Target, a helix-hairpin-helix DNA-binding motif class 1 domain-containing protein from Polyangiaceae: MLDGGIADAEVPATAVLPDGRVVLNLASAEDLRRLPGIGPTKAAGILALRMKLKRFRKIEDLRRVKGIGRRSLERLRPLCVVDPP

Starting nanobody binder, numbered sequentially along its chain: DVQLVESGGGLVQPGGSLRLSCAASESISSKYDLAWYRQGPGEQRELVAVIVPGDITVYADSVKGRFTISRDNAKNMVYLLMSNLRPEDTAVYYCNRNSSRPWGQGTQVTVSS

Co-folded model of the target and the binder:
Amino acid sequence: MLDGGIADAEVPATAVLPDGRVVLNLASAEDLRRLPGIGPTKAAGILALRMKLKRFRKIEDLRRVKGIGRRSLERLRPLCVVDPP
Amino acid sequence: DVQLVESGGGLVQPGGSLRLSCAASESISSKYDLAWYRQGPGEQRELVAVIVPGDITVYADSVKGRFTISRDNAKNMVYLLMSNLRPEDTAVYYCNRNSSRPWGQGTQVTVSS
């Protein structure tokens, strides 16, 4: 029920939480590029992976993106959530 | 705020082609990511294609190889060239920066058998 199943002209859910964390399953490429180490290429890679998987299930899925390894993931972990809380 | 207006939809036969246009009210050069979304009857809106700075493009698997997103920075335009259209491509198509911004009216694409 957190997805876009309510298609009326309601205000869309925000991809950035009040505390500044980015919601990975809602984020645009622009939102993703706000994260440290995430430029246009990595943002596109994250979106491509998300579209392929239909949705991220865990933050560790990000390691499948070229250029996001263990160290990058640990820096991103406190800055992201997979889905809105 | 940039305003985005979709156009170019219509009725086409399966296997046909259409080019959708998205006109922006201001420069969209290297500053913005732009995307095409679509919503079919009774379906959730889905991301179809994205173009980011450096002309990097991303496509949904369902349209890869058939759709091409591009932009013309001099004209503040983004395009979606759709070829080999199928009935399941029938939807209202929207252009937007991200899903958190208000949606425009969109442009209807109908692929009739």
């Amino acid at each position: 029920m957190l997805d876009g199943g309510i298609a009326d002209a309601e205000v869309p859910a925000t991809a950035v939480l009040p505390d500044g964390r980015v919601v990975l399953n809602l984020a645009s490429a622009e939102d993703l590029r706000r994260l440290p180490g995430i430029g246009p290429t990595k943002a596109a890679g994250i979106l491509a992976l998300r579209m392929k998987l239909k949705r991220f299930r865990k933050i560790e899925d990000l390691r499948r993106v070229k250029g996001i390894g263990r160290r990058s993931l640990e820096r991103l972990r406190p800055l992201c959530v997979v889905d809105p809380p | 705020d940039v305003q985005l207006v979709e156009s170019g939809g219509g009725l086409v036969q399966p296997g046909g082609s259409l080019r959708l246009s998205c006109a922006a009210s201001e420069s969209i050069s290297s500053k913005y990511d732009l995307a095409w979304y679509r919503q079919g009857p009774g379906e959730q809106r889905e991301l179809v294609a994205v173009i980011v700075p450096g002309d990097i493009t991303v496509y949904a698997d369902s349209v890869k190889g058939r759709f091409t997103i591009s932009r013309d920075n001099a004209k503040n335009m983004v395009y979606l060239l759709m070829s080999n259209l199928r009935p399941e491509d029938t939807a209202v198509y929207y252009c937007n920066r991200n899903s958190s911004r208000p949606w425009g009216q969109g442009t209807q694409v109908t692929v009739s058998s």

No experimental data stand behind these structures or binding outcomes; all are predictions.

## Variant 1: R101K

Q: If you try R101K in the binder, what outcome for binding do you anticipate?

A: Essentially no predicted change. Neither arginine nor lysine at this CDR3 position keeps in contact with the target, so swapping one positive side chain for another probably has little to disturb. The starting design stays.

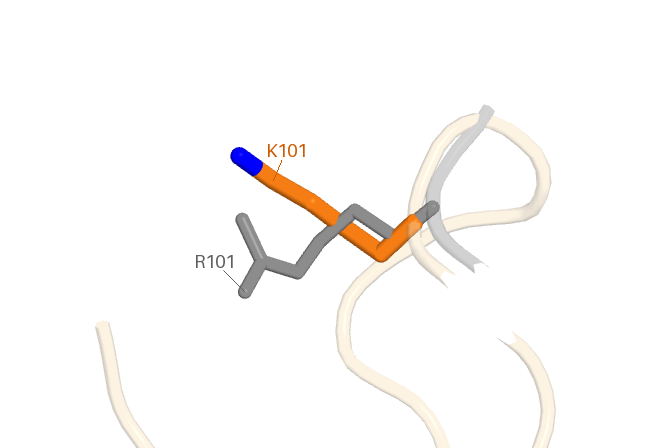
R101K, with no target residue near enough to draw; close-ups show the old side chain in gray, the new in orange and target residues in blue. Here and below, any dashes link polar atoms that lie close in one sampled model; the text follows the consensus of the predictions, so the two can differ.

## Variant 2: D33Y

Q: If D33Y is the only difference from the starting design, does binding remain the same?

A: No, predicted binding falls sharply. The binder's D33, in CDR1, rests against target A29, whereas with tyrosine the binder cannot be placed reliably. The ring may be too large for this site, though there are no dependable contacts to confirm that. D33 stays.

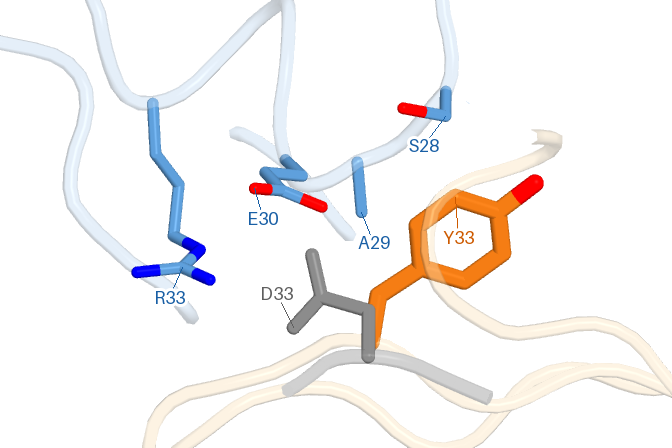
D33Y laid onto the earlier design's pose, with target S28, A29, E30 and R33.

## Variant 3: V58L

Q: How does V58L look for binding?

A: Poor; modelled binding deteriorates. In CDR2, V58 lies against A44, A48 and M51 of a target helix. Leucine keeps A44 and reaches target L47 but gives up the other two, and binder I56 loses target P40. Compact, branched valine seems to fit this surface better, and it remains.

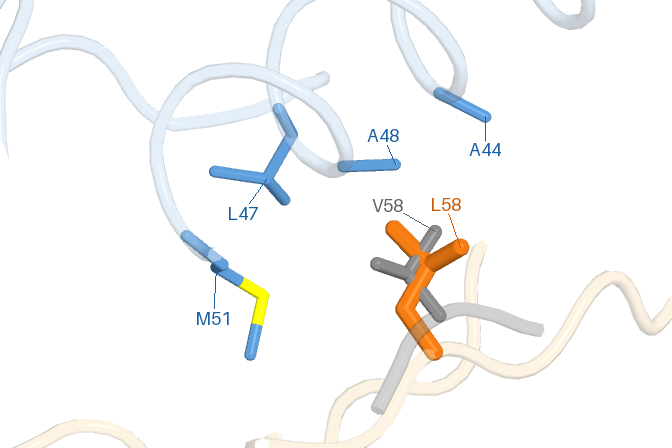
V58L beside target A44, L47, A48 and M51.

## Variant 4: V52T/S99N/R101P

Q: What do you anticipate for binding if you try V52T/S99N/R101P?

A: A predicted decline. In CDR2, V52 sits against target A29, while threonine only grazes target R33. In CDR3, S99N loses a faint touch on target L26, and position 101 still has no lasting contact. Putting a hydroxyl into a nonpolar contact is a plausible cost, but no single mutation can be blamed. None is kept.

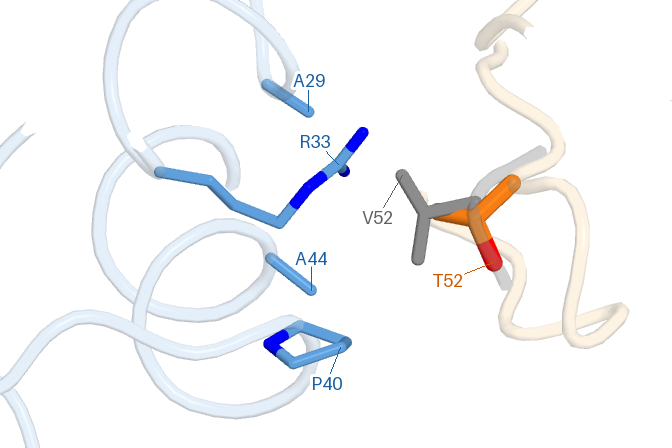
V52T with target A29, R33, P40 and A44.

## Variant 5: P53V

Q: With P53V as the only difference, does binding remain the same?

A: No, it is predicted to increase. Proline in CDR2 leans on target R33, and valine only brushes R33 and P40, but the binder's neighbouring V52 gains packing against P40. Removing proline's backbone constraint may let the loop settle more favorably. This becomes the best design so far.

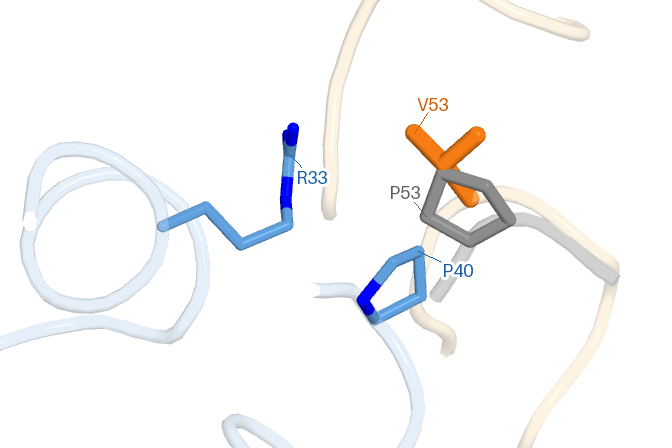
P53V near target R33 and P40.

## Variant 6: D33S

Q: How does D33S look for binding?

A: Unfavorable; computed binding weakens. In the best design so far, binder D33 touches target A29, hydrogen-bonds to the backbone of E30 and forms a salt bridge with target R33. Serine has only a backbone hydrogen bond to E30. Binder S100 gains contact with target T14, apparently too little to offset the lost charge pair and packing here. The mutation is set aside.

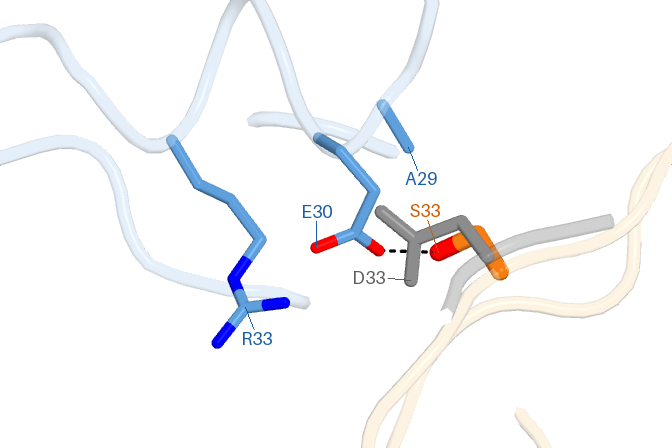
D33S with target A29, E30 and R33.

## Variant 7: Y32R/V52W/Y59V

Q: If you try Y32R/V52W/Y59V, what outcome do you expect?

A: A large decline in predicted binding. Beforehand, binder V52 nestles against target A29 and P40, while Y32 in CDR1 and Y59 in CDR2 skim target E30 and M51, respectively. The variant has no trustworthy bound arrangement. Tryptophan may overfill valine's space, but its effect cannot be separated from losing the tyrosines. All three mutations are dropped.

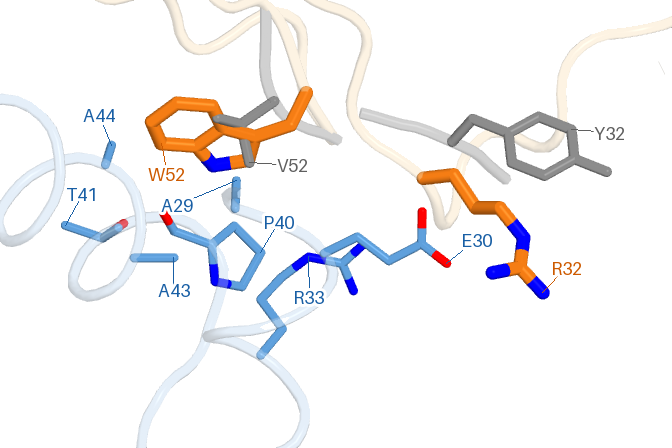
V52W and Y32R laid onto the earlier design's pose, with target residues including A29, E30, R33 and P40.

## Variant 8: V58M

Q: If V58M is the only difference from the best design so far, does binding hold steady?

A: No, it is expected to decrease. Binder V58 now spans target A44, L47, A48 and M51; methionine retains only the alanines. Binder D33 also gains packing and a backbone hydrogen bond with target E30, but their negative charges come close. As with leucine, a longer hydrophobic side chain seems to match the helix less well. V58 stays.

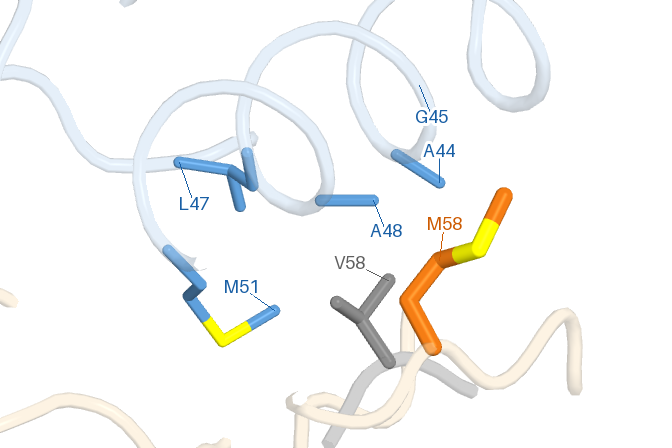
V58M beside target A44, G45, L47, A48 and M51.

## Variant 9: V53E

Q: How does V53E look for binding?

A: Unremarkable, with predicted binding about the same. Where valine lightly touches target R33 and P40, glutamate forms a salt bridge with the first and packs against the second. The cost of drawing charged groups away from water may cancel that gain. V53 is retained.

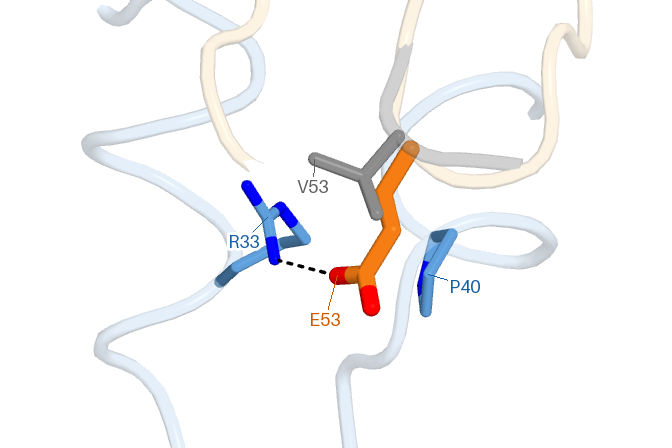
V53E near target R33 and P40.

## Variant 10: R97D

Q: What do you anticipate if you try R97D in the binder?

A: A decline in modelled binding. R97 in CDR3 forms a salt bridge with target E30, which the shorter aspartate hardly reaches. Replacing an attractive charge pair with two negative groups is the likely cause, so R97 stays.

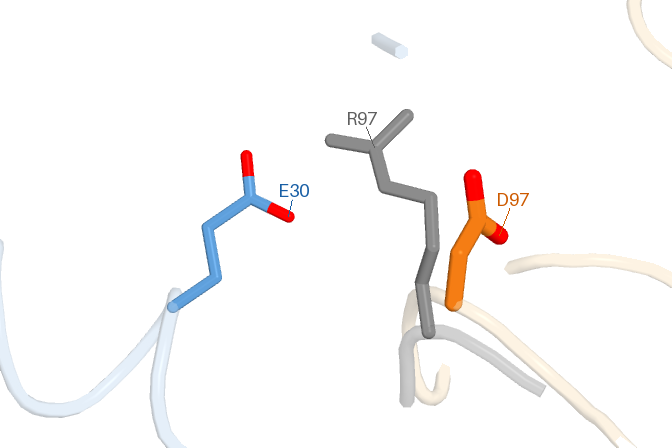
R97D with target E30.

## Variant 11: S100G

Q: If S100G is the only mutation, does binding remain the same?

A: Yes, the prediction is about the same. S100 in CDR3 hydrogen-bonds to the backbone of target A13 and A15, whereas glycine merely grazes P12 in a target loop. Those bonds appear to add little, perhaps because water can replace them. The design keeps S100.

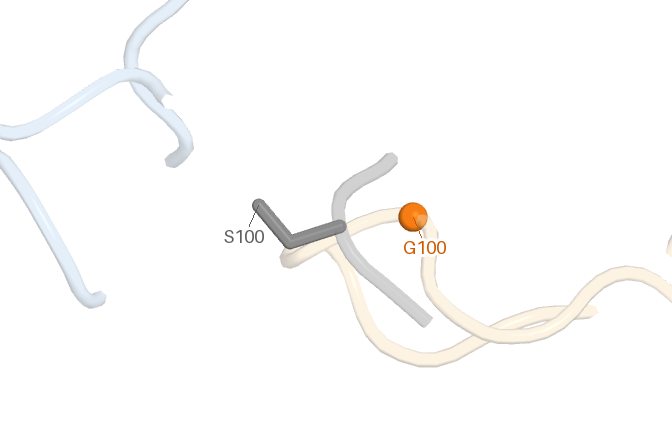
S100G with the old binder laid onto the new pose and no target residue near enough to draw.

## Variant 12: N98E

Q: How does N98E look for binding?

A: Promising: predicted binding improves. N98 in CDR3 only skims target S28, E30 and D31. Glutamate settles against S28 and hydrogen-bonds to the backbone of target A29, although binder D33 loses its packing on A29. A carboxylate is a good acceptor for a backbone NH, which may explain the gain. N98E joins P53V in the best design so far.

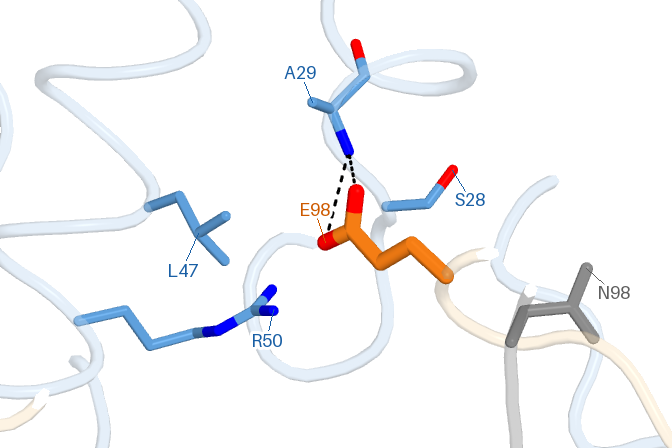
N98E with the old binder laid onto the new pose, showing target S28, A29, L47 and R50.

## Variant 13: R101Y

Q: If you try R101Y, what outcome for binding do you anticipate?

A: Essentially no computed change. Arginine has no persistent partner, while tyrosine lies against target P12. Aromatic rings often pair well with proline, but this loop contact seems too peripheral to matter much. The best design so far is unchanged.

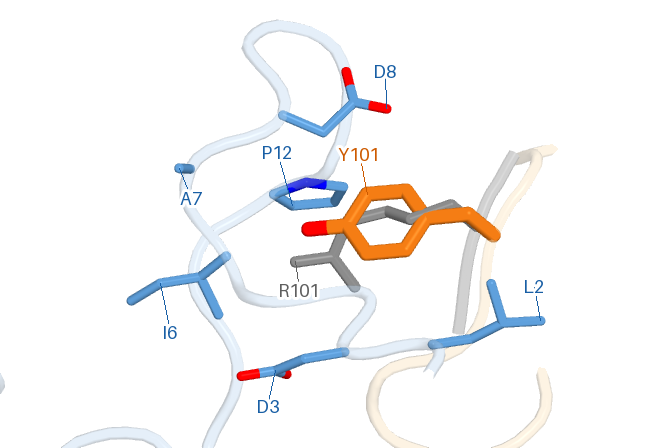
R101Y with target L2, D3, I6, A7, D8 and P12.

## Variant 14: I56L/E98D/P102L

Q: If I56L/E98D/P102L are the only differences, does binding remain the same?

A: No, predicted binding drops steeply. In CDR2, L56 meets target P40, T41 and A44 just as isoleucine does. D98 preserves glutamate's contacts with target S28 and A29, and position 102 has no stable contact either way. Binder R101 even gains packing with target V11 and P12. The contacts do not explain the loss, and no mutation is isolated. All are discarded.

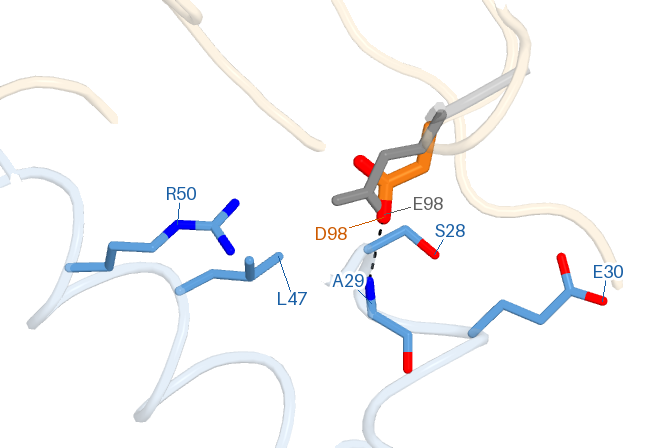
E98D with target S28, A29, E30, L47 and R50.

## Variant 15: Y32W/D33S/R101Y

Q: How does Y32W/D33S/R101Y look for binding?

A: Promising: modelled binding improves. Binder W32 brushes target E30, and Y101 brushes target E10 and P12, where their predecessors have no lasting contact. S33 has a backbone hydrogen bond to E30 but lacks aspartate's salt bridge with target R33.

These contacts do not account for the gain. Alone, R101Y is neutral and D33S is unfavorable in an earlier design, so the benefit could come from W32, from the combination or from the changed background. All three are carried forward.

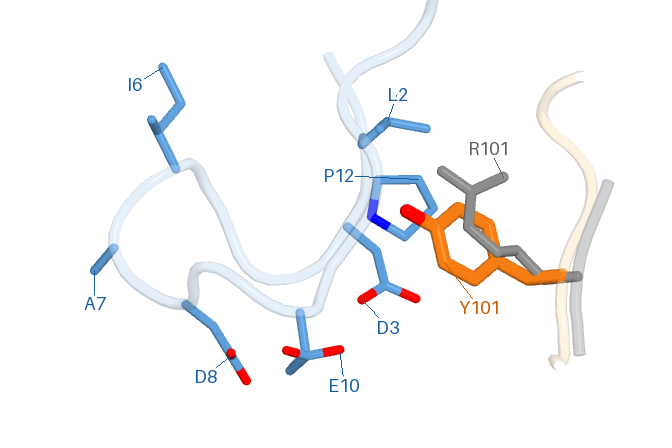
R101Y with target L2, D3, I6, A7, D8, E10 and P12.

## Variant 16: S29F/V53A/Y101G

Q: What outcome do you anticipate from S29F/V53A/Y101G?

A: A large decline in computed binding. Binder V53 now packs against target R33 and P40, and alanine keeps only P40. Y101G removes light contacts with target E10 and P12, while binder position 29 in CDR1 has no steady partner before or after. The binder also shifts, and its V58 loses target L47. Trimming two side chains may loosen the fit, but the causes are entangled. None is kept.

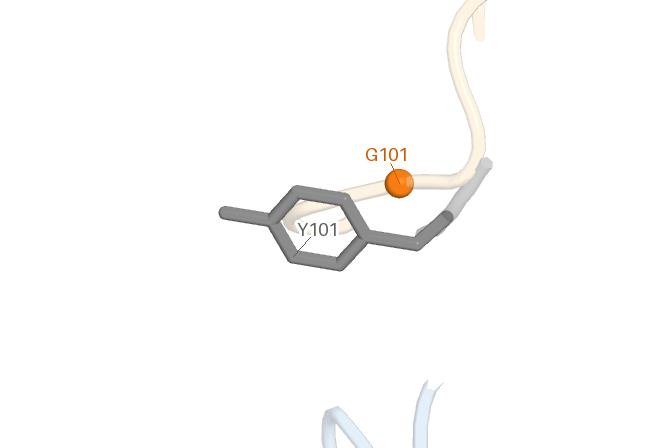
Y101G with the old binder laid onto the new pose and no target residue close enough to show.

## Variant 17: S100R

Q: With S100R as the only difference from the best design so far, does binding remain the same?

A: Yes, it is expected to stay about level. Binder S100 has no steady contact in this design, and arginine forms salt bridges with target E30 and D31. However, the binder moves and V58 loses its hold on target L47, which may offset the new attraction. S100 stays.

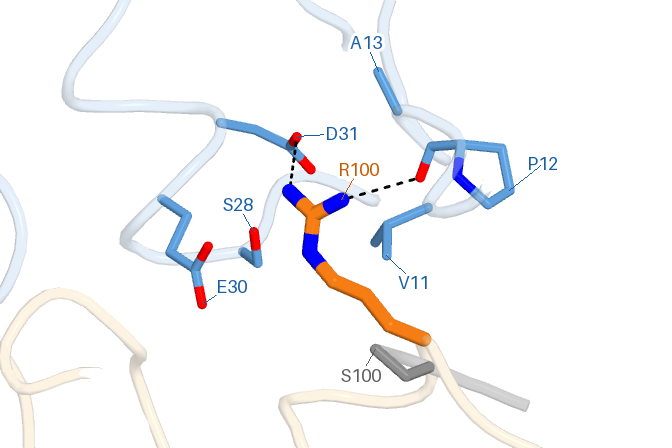
S100R with the old binder laid onto the new pose, showing target V11, P12, A13, S28, E30 and D31.

## Variant 18: K31R/I56Q/Y101F

Q: How does K31R/I56Q/Y101F look for binding?

A: Poor; predicted binding deteriorates. In CDR1, K31R exchanges faint contacts with target E30 and R33 for a backbone hydrogen bond to R33. I56Q keeps packing against target T41 and adds a hydrogen bond to it, but loses P40. Y101F gives up its light touch on target E10 and P12, and the binder shifts. Lost nonpolar packing may outweigh the new bonds, though no mutation is isolated. The variant is dropped.

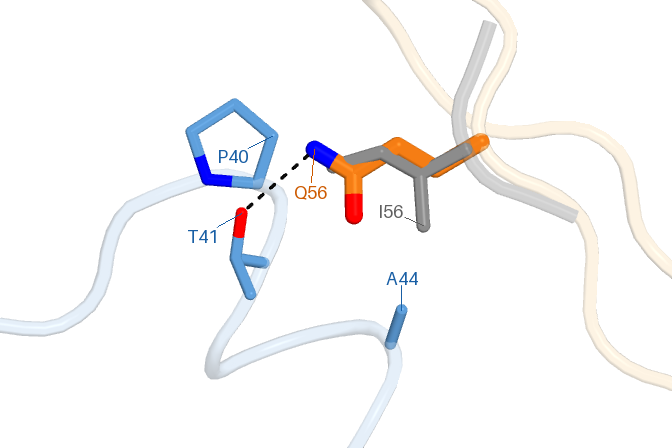
I56Q with target P40, T41 and A44.

## What the predictions favor

The best design overall is variant 15, carrying Y32W/D33S/P53V/N98E/R101Y. Its predicted binding is far better than the starting design's, and its interface is modelled with confidence.

Final sequence: DVQLVESGGGLVQPGGSLRLSCAASESISSKWSLAWYRQGPGEQRELVAVIVVGDITVYADSVKGRFTISRDNAKNMVYLLMSNLRPEDTAVYYCNRESSYPWGQGTQVTVSS

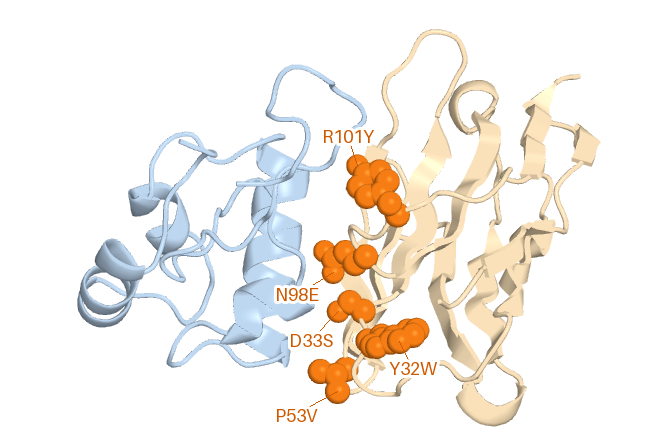
The whole final complex, with the target pale blue, the binder pale orange and side chains that differ from the start as orange spheres.

The predictions favor modestly sized hydrophobic side chains across CDR2, facing the target's helices. Binder V50 meets target L47, V52 meets A29, V53 meets R33 and P40, I56 meets P40 and T41, and V58 meets A44, L47 and A48. The binder's own framework L47 extends this patch to target M51. Valine is preferred over leucine or methionine at 58, and over proline at 53, where glutamate does about as well.

In CDR3, they favor a positive side chain at 97 to pair with target E30, and glutamate at 98 to hydrogen-bond to the backbone of target A29 and pack against target S28 and L47. Binder positions 100 and 101 tolerate each single mutation tried. In CDR1, S33 makes a backbone hydrogen bond to target E30, but is favored only as tested, together with W32 and Y101.

The predictions argue against tyrosine at binder position 33, longer side chains at 58 and charge reversal at 97. Replacing V52 or I56 also looks risky, although that evidence comes only from combined mutations. An added salt bridge or hydrogen bond is no assurance of better predicted binding, especially when CDR2 loses packing in exchange.